The target, an oxidoreductase family protein from Hyphomicrobiales (possibly a single domain of it), presents a mixed surface, with nonpolar side chains on strands and a helix lying close to charged and polar groups. A binder has to cover the oily parts without cutting a charge off from water and leaving it unpaired. The structures and binding outcomes described here are all predictions from modeling, not measurements.

Target sequence: MTLKIGWIGCGVHATQMLLPQLVRHDVEIAALCDIDGDRLASAGRQFGVSSLTSDAEELIRRSDIDAVGMAVGPGQHLVFGKMALERGLPVFMEKPPSGSAAGARELLAASEKSGKPLLVGFMKRYSAGNKIAANILRSGRFGAV

Starting binder, a helical miniprotein of 79 residues: SDRDRIEVKFMMVMTVQYARSQGVDESLVNDMFDRARAAAEALSSDEERNAYYDRAIEAVRRYLDGEITSDDVDAAIGS

The two are predicted to dock like this:
Amino acid sequence: MTLKIGWIGCGVHATQMLLPQLVRHDVEIAALCDIDGDRLASAGRQFGVSSLTSDAEELIRRSDIDAVGMAVGPGQHLVFGKMALERGLPVFMEKPPSGSAAGARELLAASEKSGKPLLVGFMKRYSAGNKIAANILRSGRFGAV
Amino acid sequence: SDRDRIEVKFMMVMTVQYARSQGVDESLVNDMFDRARAAAEALSSDEERNAYYDRAIEAVRRYLDGEITSDDVDAAIGS
Repeated sequence: MTLKIGWIGCGVHATQMLLPQLVRHDVEIAALCDIDGDRLASAGRQFGVSSLTSDAEELIRRSDIDAVGMAVGPGQHLVFGKMALERGLPVFMEKPPSGSAAGARELLAASEKSGKPLLVGFMKRYSAGNKIAANILRSGRFGAV
Repeated sequence: SDRDRIEVKFMMVMTVQYARSQGVDESLVNDMFDRARAAAEALSSDEERNAYYDRAIEAVRRYLDGEITSDDVDAAIGS
């Protein structure tokens, strides 16, 4: 019963910090997405993932994943986060969840409407940017305010 | 329940990232979570395992914040 994720954003933080820890906790990476072909190919080799795409929507539409994780920019977090939540997938994303308070409220609304959790970055300390993430995390538990 | 399990995995990753930011050797936190996972295998339901993981993650967080000792974490994990 291995949990499977689709992952969007194959930059250094994801490949050196986040994905290795997910693999350590028995999460299988079913697919990787990045617009940079070299980063994508390098991450595919590092994690032994053959399902590579530059199309995040294609990844989100997969039927064989339990969740979507992402470490991209805040504008892309809003777009892809809403898309995945609306597809009924749990979402993890790095901070910040959006470039604006309005965008963060859109993500919260999508999470509430779908009944699926949204987890945002490092949620335990009170940074100015994590208020909405803390409200969302009440469905996810640890670190809830 | 599948939501709860993936959230546990993400929170464990976030806790290791927090340990790094505090200058704590991540192998210590990895060991605590490995012991917690081994103990959780004895629990028969998803509800019990998820509740156990919530407690283990919270104990490790409190340790990293200086609120409790590593012995208190060991007691919470049951090891």

Each trial makes replacements in the incumbent, the best design so far. Replaced residues are always the binder's.

## Trial 1: Arg3Asp

Problem: Arg3, in the binder's first helix, lies against target Pro117 and hydrogen-bonds to the backbone of target Gly115. Is Arg3Asp predicted to outperform the starting design?

Solution: Yes, and it becomes the incumbent. Asp3 keeps the proline contact and forms a salt bridge with target Lys116. An acid probably suits this positive neighbor better than arginine does.

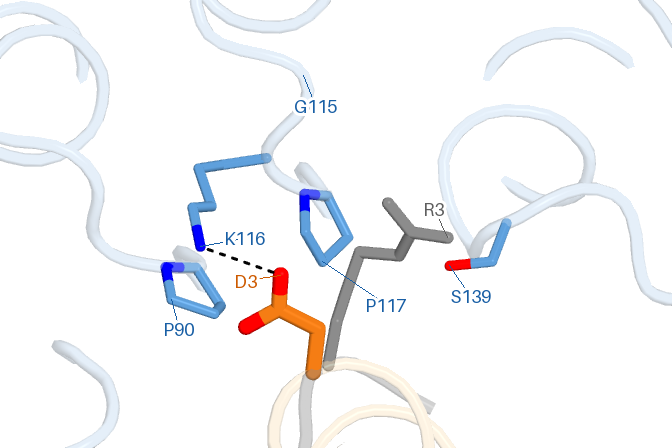
Arg3Asp near target Lys116 and Pro117, with the old side chain gray, the new one orange and target residues blue. Throughout, dashed lines are the polar contacts of just the one model drawn; the discussion ignores those that don't recur across predictions.

## Trial 2: Ile6Ala/Phe10Leu/Asp54Glu

Problem: Ile6 touches target Leu3, Val27, Ala67 and Pro90, and Phe10 touches target Ile5, Leu22, Ala67, Phe92 and Leu119. Asp54, in the third helix, pairs with target Arg141. How does Ile6Ala/Phe10Leu/Asp54Glu stack up against the incumbent?

Solution: Far behind in predicted binding, with no reliable placement on the target. Shrinking two central nonpolar side chains probably leaves the site underfilled, though the replacements cannot be judged separately.

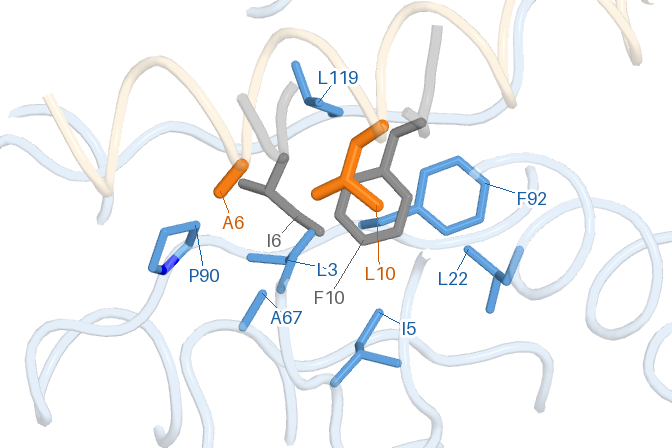
Ile6Ala and Phe10Leu near target Leu3, Leu22, Ala67 and Phe92.

## Trial 3: Val16Ile

Problem: Val16, in the first helix, rests on target Gln21. Is there any binding benefit from Val16Ile?

Solution: Neither benefit nor harm is predicted, so valine stays. Ile16 meets the same glutamine, a polar partner that seems to offer little to an extra carbon.

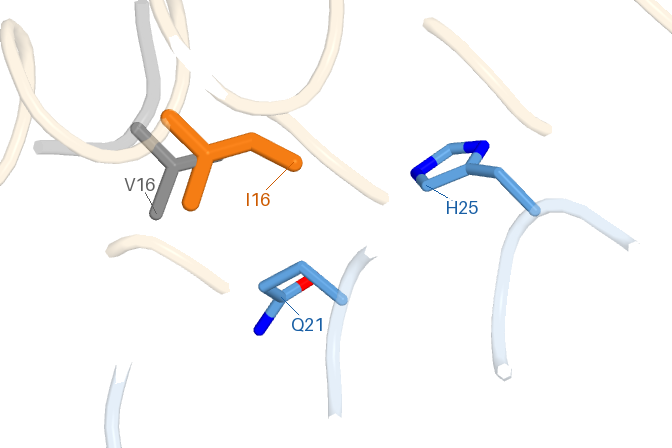
Val16Ile beside target Gln21 and His25.

## Trial 4: Asp2Trp

Problem: Asp2, at the start of the first helix, touches target Leu3 and sits near the like charge of target Asp66. Would Asp2Trp leave binding unaffected?

Solution: No, predicted binding drops sharply. Trp2 touches target Met1, Leu3 and Asp66, while binder Asp3 loses its packing against target Lys116. The large ring may crowd this end or shield Asp66 from water.

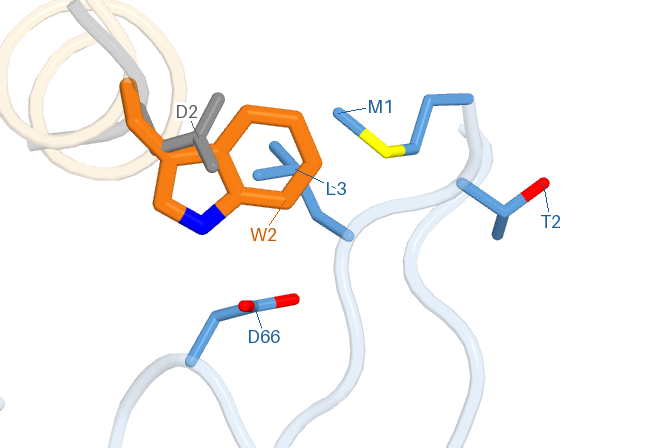
Asp2Trp near target Met1, Leu3 and Asp66.

## Trial 5: Arg20Tyr

Problem: Arg20, late in the first helix, leans on target Met17. Does Arg20Tyr outperform the incumbent?

Solution: No, they are predicted to perform alike, and arginine stays. Tyr20 also covers Met17, which suggests that a ring and arginine's carbon chain serve equally well.

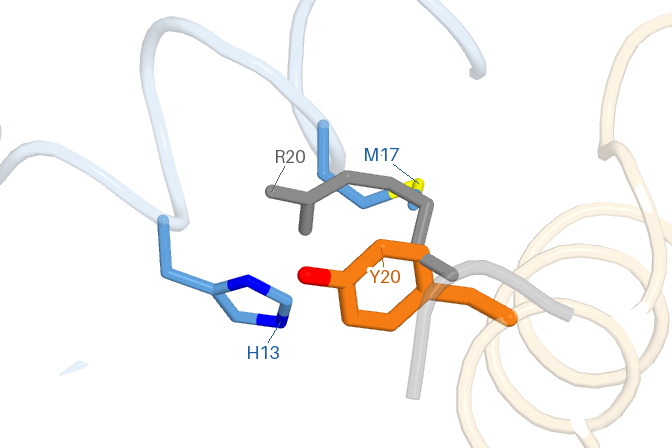
Arg20Tyr near target His13 and Met17.

## Trial 6: Ile6Lys

Problem: Ile6 sits among target Leu3, Val27, Ala67 and Pro90. How does Ile6Lys compare with the incumbent?

Solution: It falls far behind in modeled binding. The binder shifts, and Lys6 leaves Val27, Ala67 and Pro90 to pair with target Asp66. The salt bridge apparently cannot repay the lost nonpolar packing.

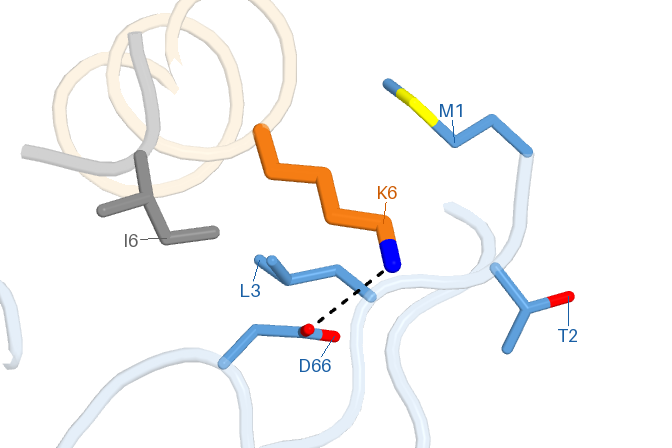
Ile6Lys near target Met1, Leu3 and Asp66, with the old binder laid onto the new pose.

## Trial 7: Val13Leu

Problem: Val13, midway along the first helix, contacts target Gln21 and Leu22. Does binding gain anything from Val13Leu?

Solution: No gain or loss is predicted, and valine stays. Leu13 also reaches target Leu18 and Phe92, so there is room for it, but the added contacts bring no evident advantage.

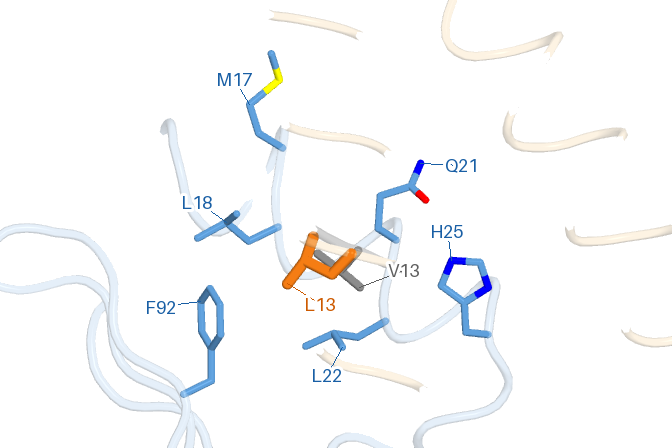
Val13Leu among target Leu18, Gln21, Leu22 and Phe92.

## Trial 8: Asp2Thr/Glu7Met/Met11Gln/Gln17Glu

Problem: In the first helix, Asp2 lies near target Asp66, and Glu7 contacts target Leu119, Ser139 and Arg141. Met11 touches target Leu119, while Gln17 grazes target His13, Met17 and Leu18. Is it true that Asp2Thr/Glu7Met/Met11Gln/Gln17Glu leaves binding unchanged?

Solution: No, predicted binding rises, and all four carry forward. Thr2 meets Asp66 without repulsion, Met7 covers target Pro117 and Leu119, and Gln11 makes only glancing contact. Glu17 hydrogen-bonds to His13, despite the nearby negative charge of target Glu94. Relieved repulsion and nonpolar packing could both help, but no replacement is isolated.

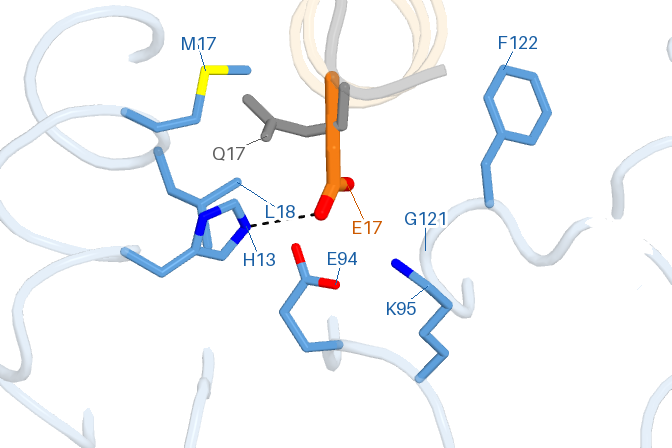
Gln17Glu near target His13, Met17 and Glu94.

## Trial 9: Arg5His/Val16Ile/Asn30Ala/Glu58Ala

Problem: Arg5 hydrogen-bonds to the backbone of target Met1, and Val16 touches target Met17 and Gln21. Asn30, in the second helix, bonds to target Gln21 and touches target Arg24. Glu58 has no lasting contact. Does Arg5His/Val16Ile/Asn30Ala/Glu58Ala outperform the incumbent?

Solution: No, it is predicted to underperform. His5 and Ala30 both lack the hydrogen bonds of their predecessors. Those losses are plausible causes, since Val16Ile alone was neutral earlier.

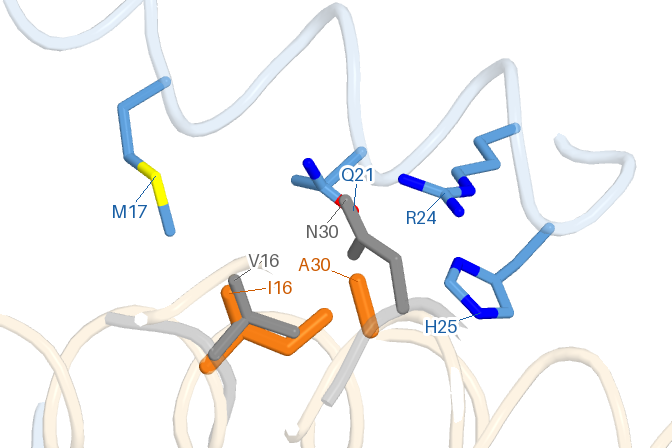
Val16Ile and Asn30Ala near target Met17, Gln21 and Arg24.

## Trial 10: Met7Asp/Phe10Val/Met14Arg

Problem: Along the first helix, Met7 covers target Pro117 and Leu119, Phe10 covers target Leu22, Ala67 and Phe92, and Met14 covers target Leu119, Gly121 and Phe122. Where does Met7Asp/Phe10Val/Met14Arg stand against the incumbent?

Solution: Far behind in predicted binding, and no convincing complex emerges. Adding charges to this nonpolar face while removing its aromatic ring probably spoils the fit, though the blame cannot be divided.

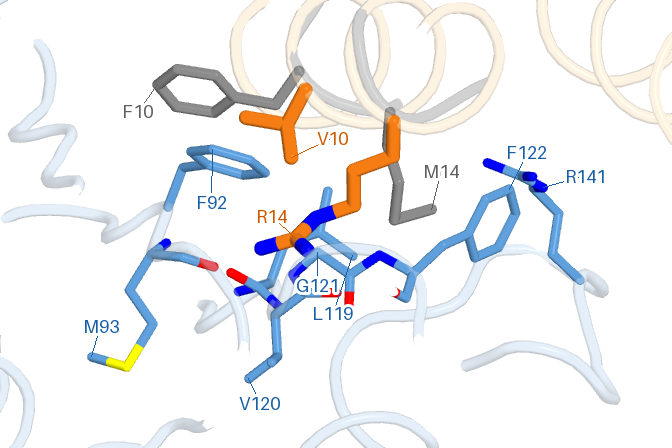
Phe10Val and Met14Arg near target Phe92, Leu119 and Phe122, with the variant laid onto the earlier design's pose.

## Trial 11: Met7Glu/Val16Asp/Glu17Ala/Asn30Asp

Problem: Met7 lies on target Pro117 and Leu119, and Val16 on target Met17 and Gln21. Glu17 bonds to target His13, and Asn30 to target Gln21. Is there any benefit from Met7Glu/Val16Asp/Glu17Ala/Asn30Asp?

Solution: None; it is predicted to be a large liability. The binder moves, and Asp16 and Asp30 both pair with target Arg24. Glu7 loses Pro117, Ala17 loses His13, and binder Ile6 slips off target Ile5 and Val27. The new pairings may come at the expense of packing.

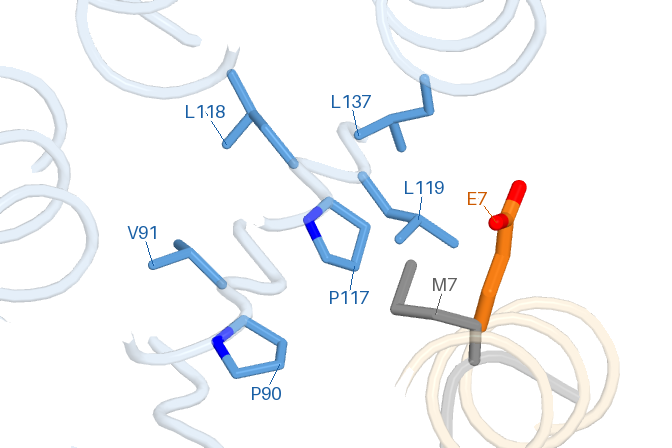
Met7Glu near target Pro90, Pro117 and Leu119.

## Trial 12: Ala42Arg

Problem: Ala42, in the second helix, has no persistent target contact. Would Ala42Arg leave binding unaffected?

Solution: Yes, predicted binding is essentially unchanged, and alanine stays. Arg42 finds no partner either, probably because it is too far from the target.

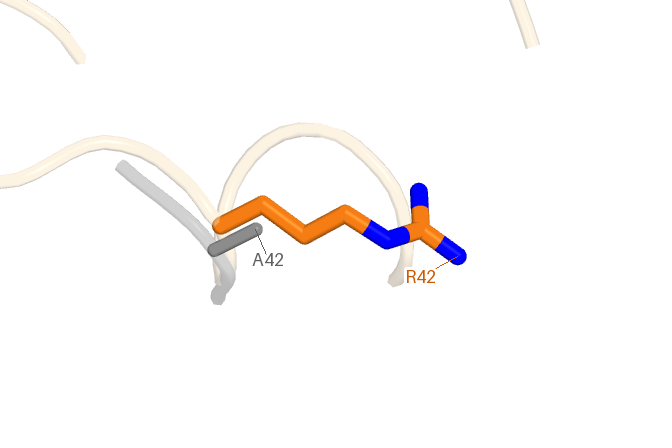
Ala42Arg, with no target residue close enough to draw.

## Trial 13: Glu17Arg/Tyr18Met/Asp54Gln

Problem: Glu17 bonds to target His13 and sits near target Glu94. Tyr18 touches target Phe122, and Asp54 now has no regular contact. Does Glu17Arg/Tyr18Met/Asp54Gln outperform the incumbent?

Solution: Yes, it is predicted to, and all three carry forward. Arg17 forms a salt bridge with Glu94 and hydrogen-bonds to the backbone of target Gly121 and Phe122. Met18 only brushes target Met123, and Gln54 has no steady partner. Arg17 looks well matched, but the gain belongs to the set.

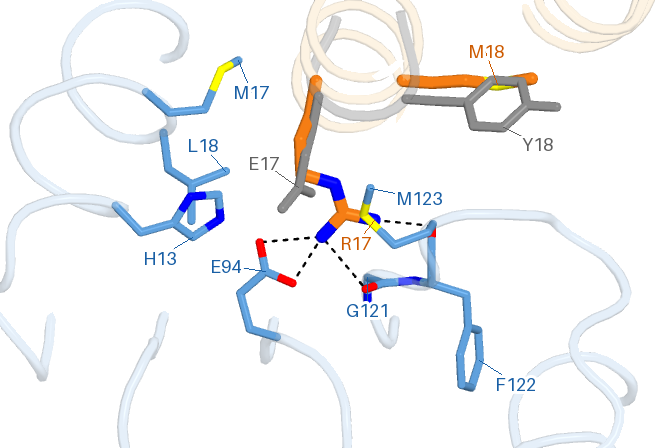
Glu17Arg and Tyr18Met near target Glu94, Gly121, Phe122 and Met123.

## Trial 14: Val16Ile/Arg20Met/Glu58Met

Problem: Val16 touches target Met17 and Gln21. Arg20 touches target Met17 and bonds to the backbone of target Gln16. Glu58, in the third helix, now pairs with target Arg125. How does Val16Ile/Arg20Met/Glu58Met stack up?

Solution: Roughly level in predicted binding, so the incumbent stands. Ile16 adds target His25 and Met20 still covers Met17, while the hydrogen bond and salt bridge disappear. Those bonds may be worth little, or the packing may offset their loss.

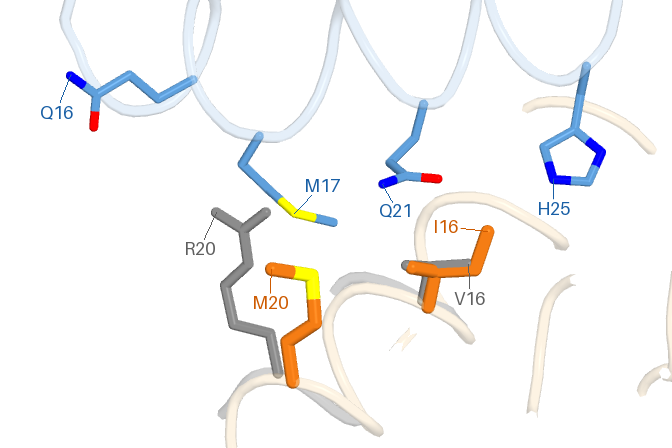
Val16Ile and Arg20Met near target Gln16, Met17, Gln21 and His25.

## Trial 15: Asn50Lys

Problem: Asn50, in the third helix, makes no sustained target contact. Does Asn50Lys bring any binding benefit?

Solution: The prediction shows no benefit and no harm, and asparagine stays. Lys50 is also unpaired and presumably remains in water.

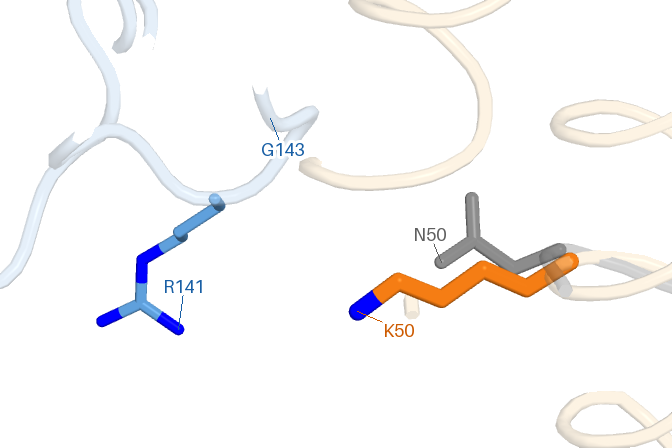
Asn50Lys with target Arg141 and Gly143.

## Trial 16: Arg17Glu/Met18Tyr/Asn50Lys

Problem: Arg17 bonds to target Glu94, Gly121 and Phe122, Met18 skims target Met123, and Asn50 has no partner. Is it true that Arg17Glu/Met18Tyr/Asn50Lys leaves binding unaffected?

Solution: Yes, essentially so in the prediction, and the incumbent stands. Glu17 regains its bond to target His13, and Tyr18 touches target Lys124. Reversing two replacements from trial 13 costs nothing evident here, so the contacts of Arg17 do not by themselves explain that gain.

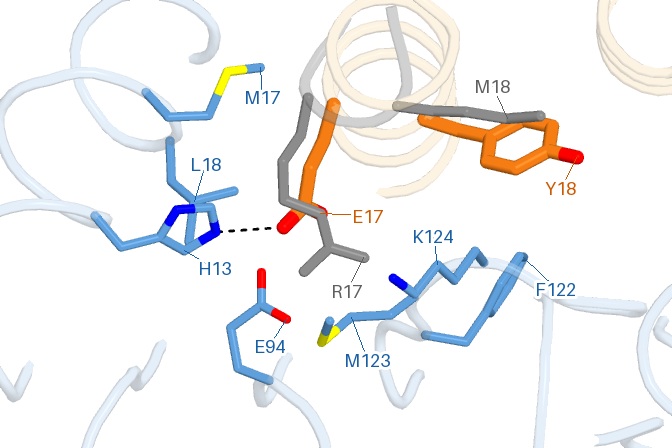
Arg17Glu and Met18Tyr near target His13, Glu94 and Lys124.

## Trial 17: Arg20Lys/Asn30His/Glu67Gln

Problem: Arg20 contacts target Gln16 and Met17, and Asn30 hydrogen-bonds to target Gln21 and His25. Glu67, in a loop, pairs with target Arg125. Does Arg20Lys/Asn30His/Glu67Gln outperform the incumbent?

Solution: No, its predicted binding is weaker. Lys20 hardly reaches Met17, His30 bonds to target Arg24 instead, and Gln67 loses the salt bridge. Any of these could contribute.

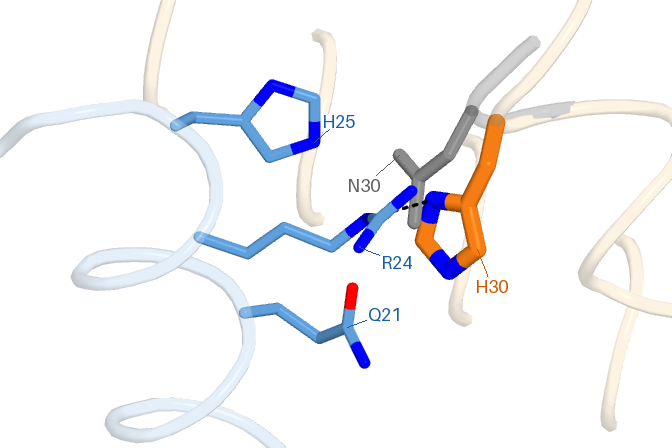
Asn30His near target Gln21, Arg24 and His25.

## Trial 18: Arg5Glu/Arg20Lys/Glu26Ser/Arg61Glu

Problem: Arg5 bonds to the backbone of target Met1, and Arg20 contacts target Gln16 and Met17. Glu26, in the second helix, grazes target Gln21, and Arg61, in the third, lies against target Arg125. How does Arg5Glu/Arg20Lys/Glu26Ser/Arg61Glu compare with the incumbent?

Solution: It trails far behind in computed binding. Glu5 touches target Leu3 but loses the backbone bond, and Lys20 again scarcely meets Met17. Ser26 and Glu61 have no lasting contacts, even though Glu61 complements Arg125 in charge. These losses may add up, but none is isolated.

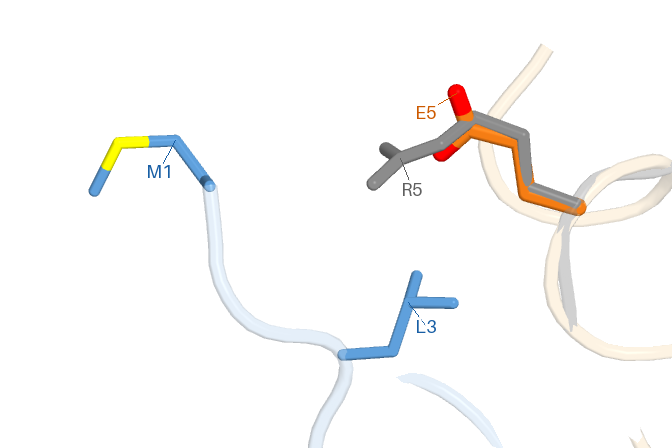
Arg5Glu beside target Met1 and Leu3.

## Trial 19: Ser45Thr

Problem: Ser45, in a loop, has no regular target contact. Is there any benefit from Ser45Thr?

Solution: None is predicted, nor any harm, and serine stays. Thr45 also lies clear of the target, which likely makes its extra methyl group immaterial.

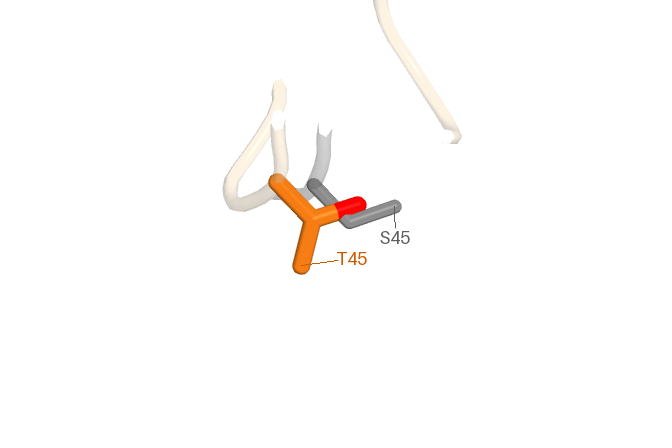
Ser45Thr, with no target residue near enough to show.

## What this target wants

The best design comes from trial 13 and is predicted to bind far better than the start, with a confidently modeled interface. It carries Asp2Thr/Arg3Asp/Glu7Met/Met11Gln/Gln17Arg/Tyr18Met/Asp54Gln.

Final sequence: STDDRIMVKFQMVMTVRMARSQGVDESLVNDMFDRARAAAEALSSDEERNAYYQRAIEAVRRYLDGEITSDDVDAAIGS

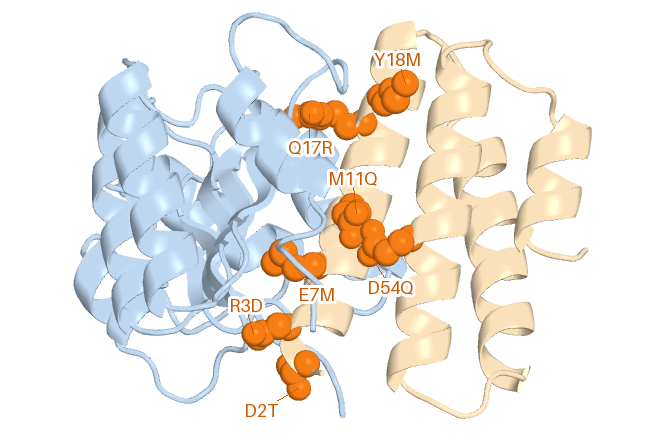
The whole final complex, with the target pale blue, the binder pale orange and side chains that differ from the start as orange spheres.

The predictions favor a nonpolar face on the binder's first helix, made of Ile6, Met7, Phe10, Val13 and Met14, covering target Leu3, Leu22, Ala67, Pro90, Phe92 and Pro117. Around it they favor an acid at binder position 3 for target Lys116, and a modestly sized side chain such as threonine at position 2.

With less certainty, because the evidence comes from combined replacements, they favor keeping binder Arg5 and Asn30 for their hydrogen bonds, and Glu67 for target Arg125. Position 17 accepts arginine or glutamate, and position 20 accepts arginine, tyrosine or methionine against target Met17. Positions 13 and 16 tolerate slightly larger nonpolar residues, while the replacements tried at 42, 45 and 50 make little difference.

The predictions disfavor a bulky ring at position 2, lysine at position 6, and combinations that shrink or charge the nonpolar face, even when new salt bridges form.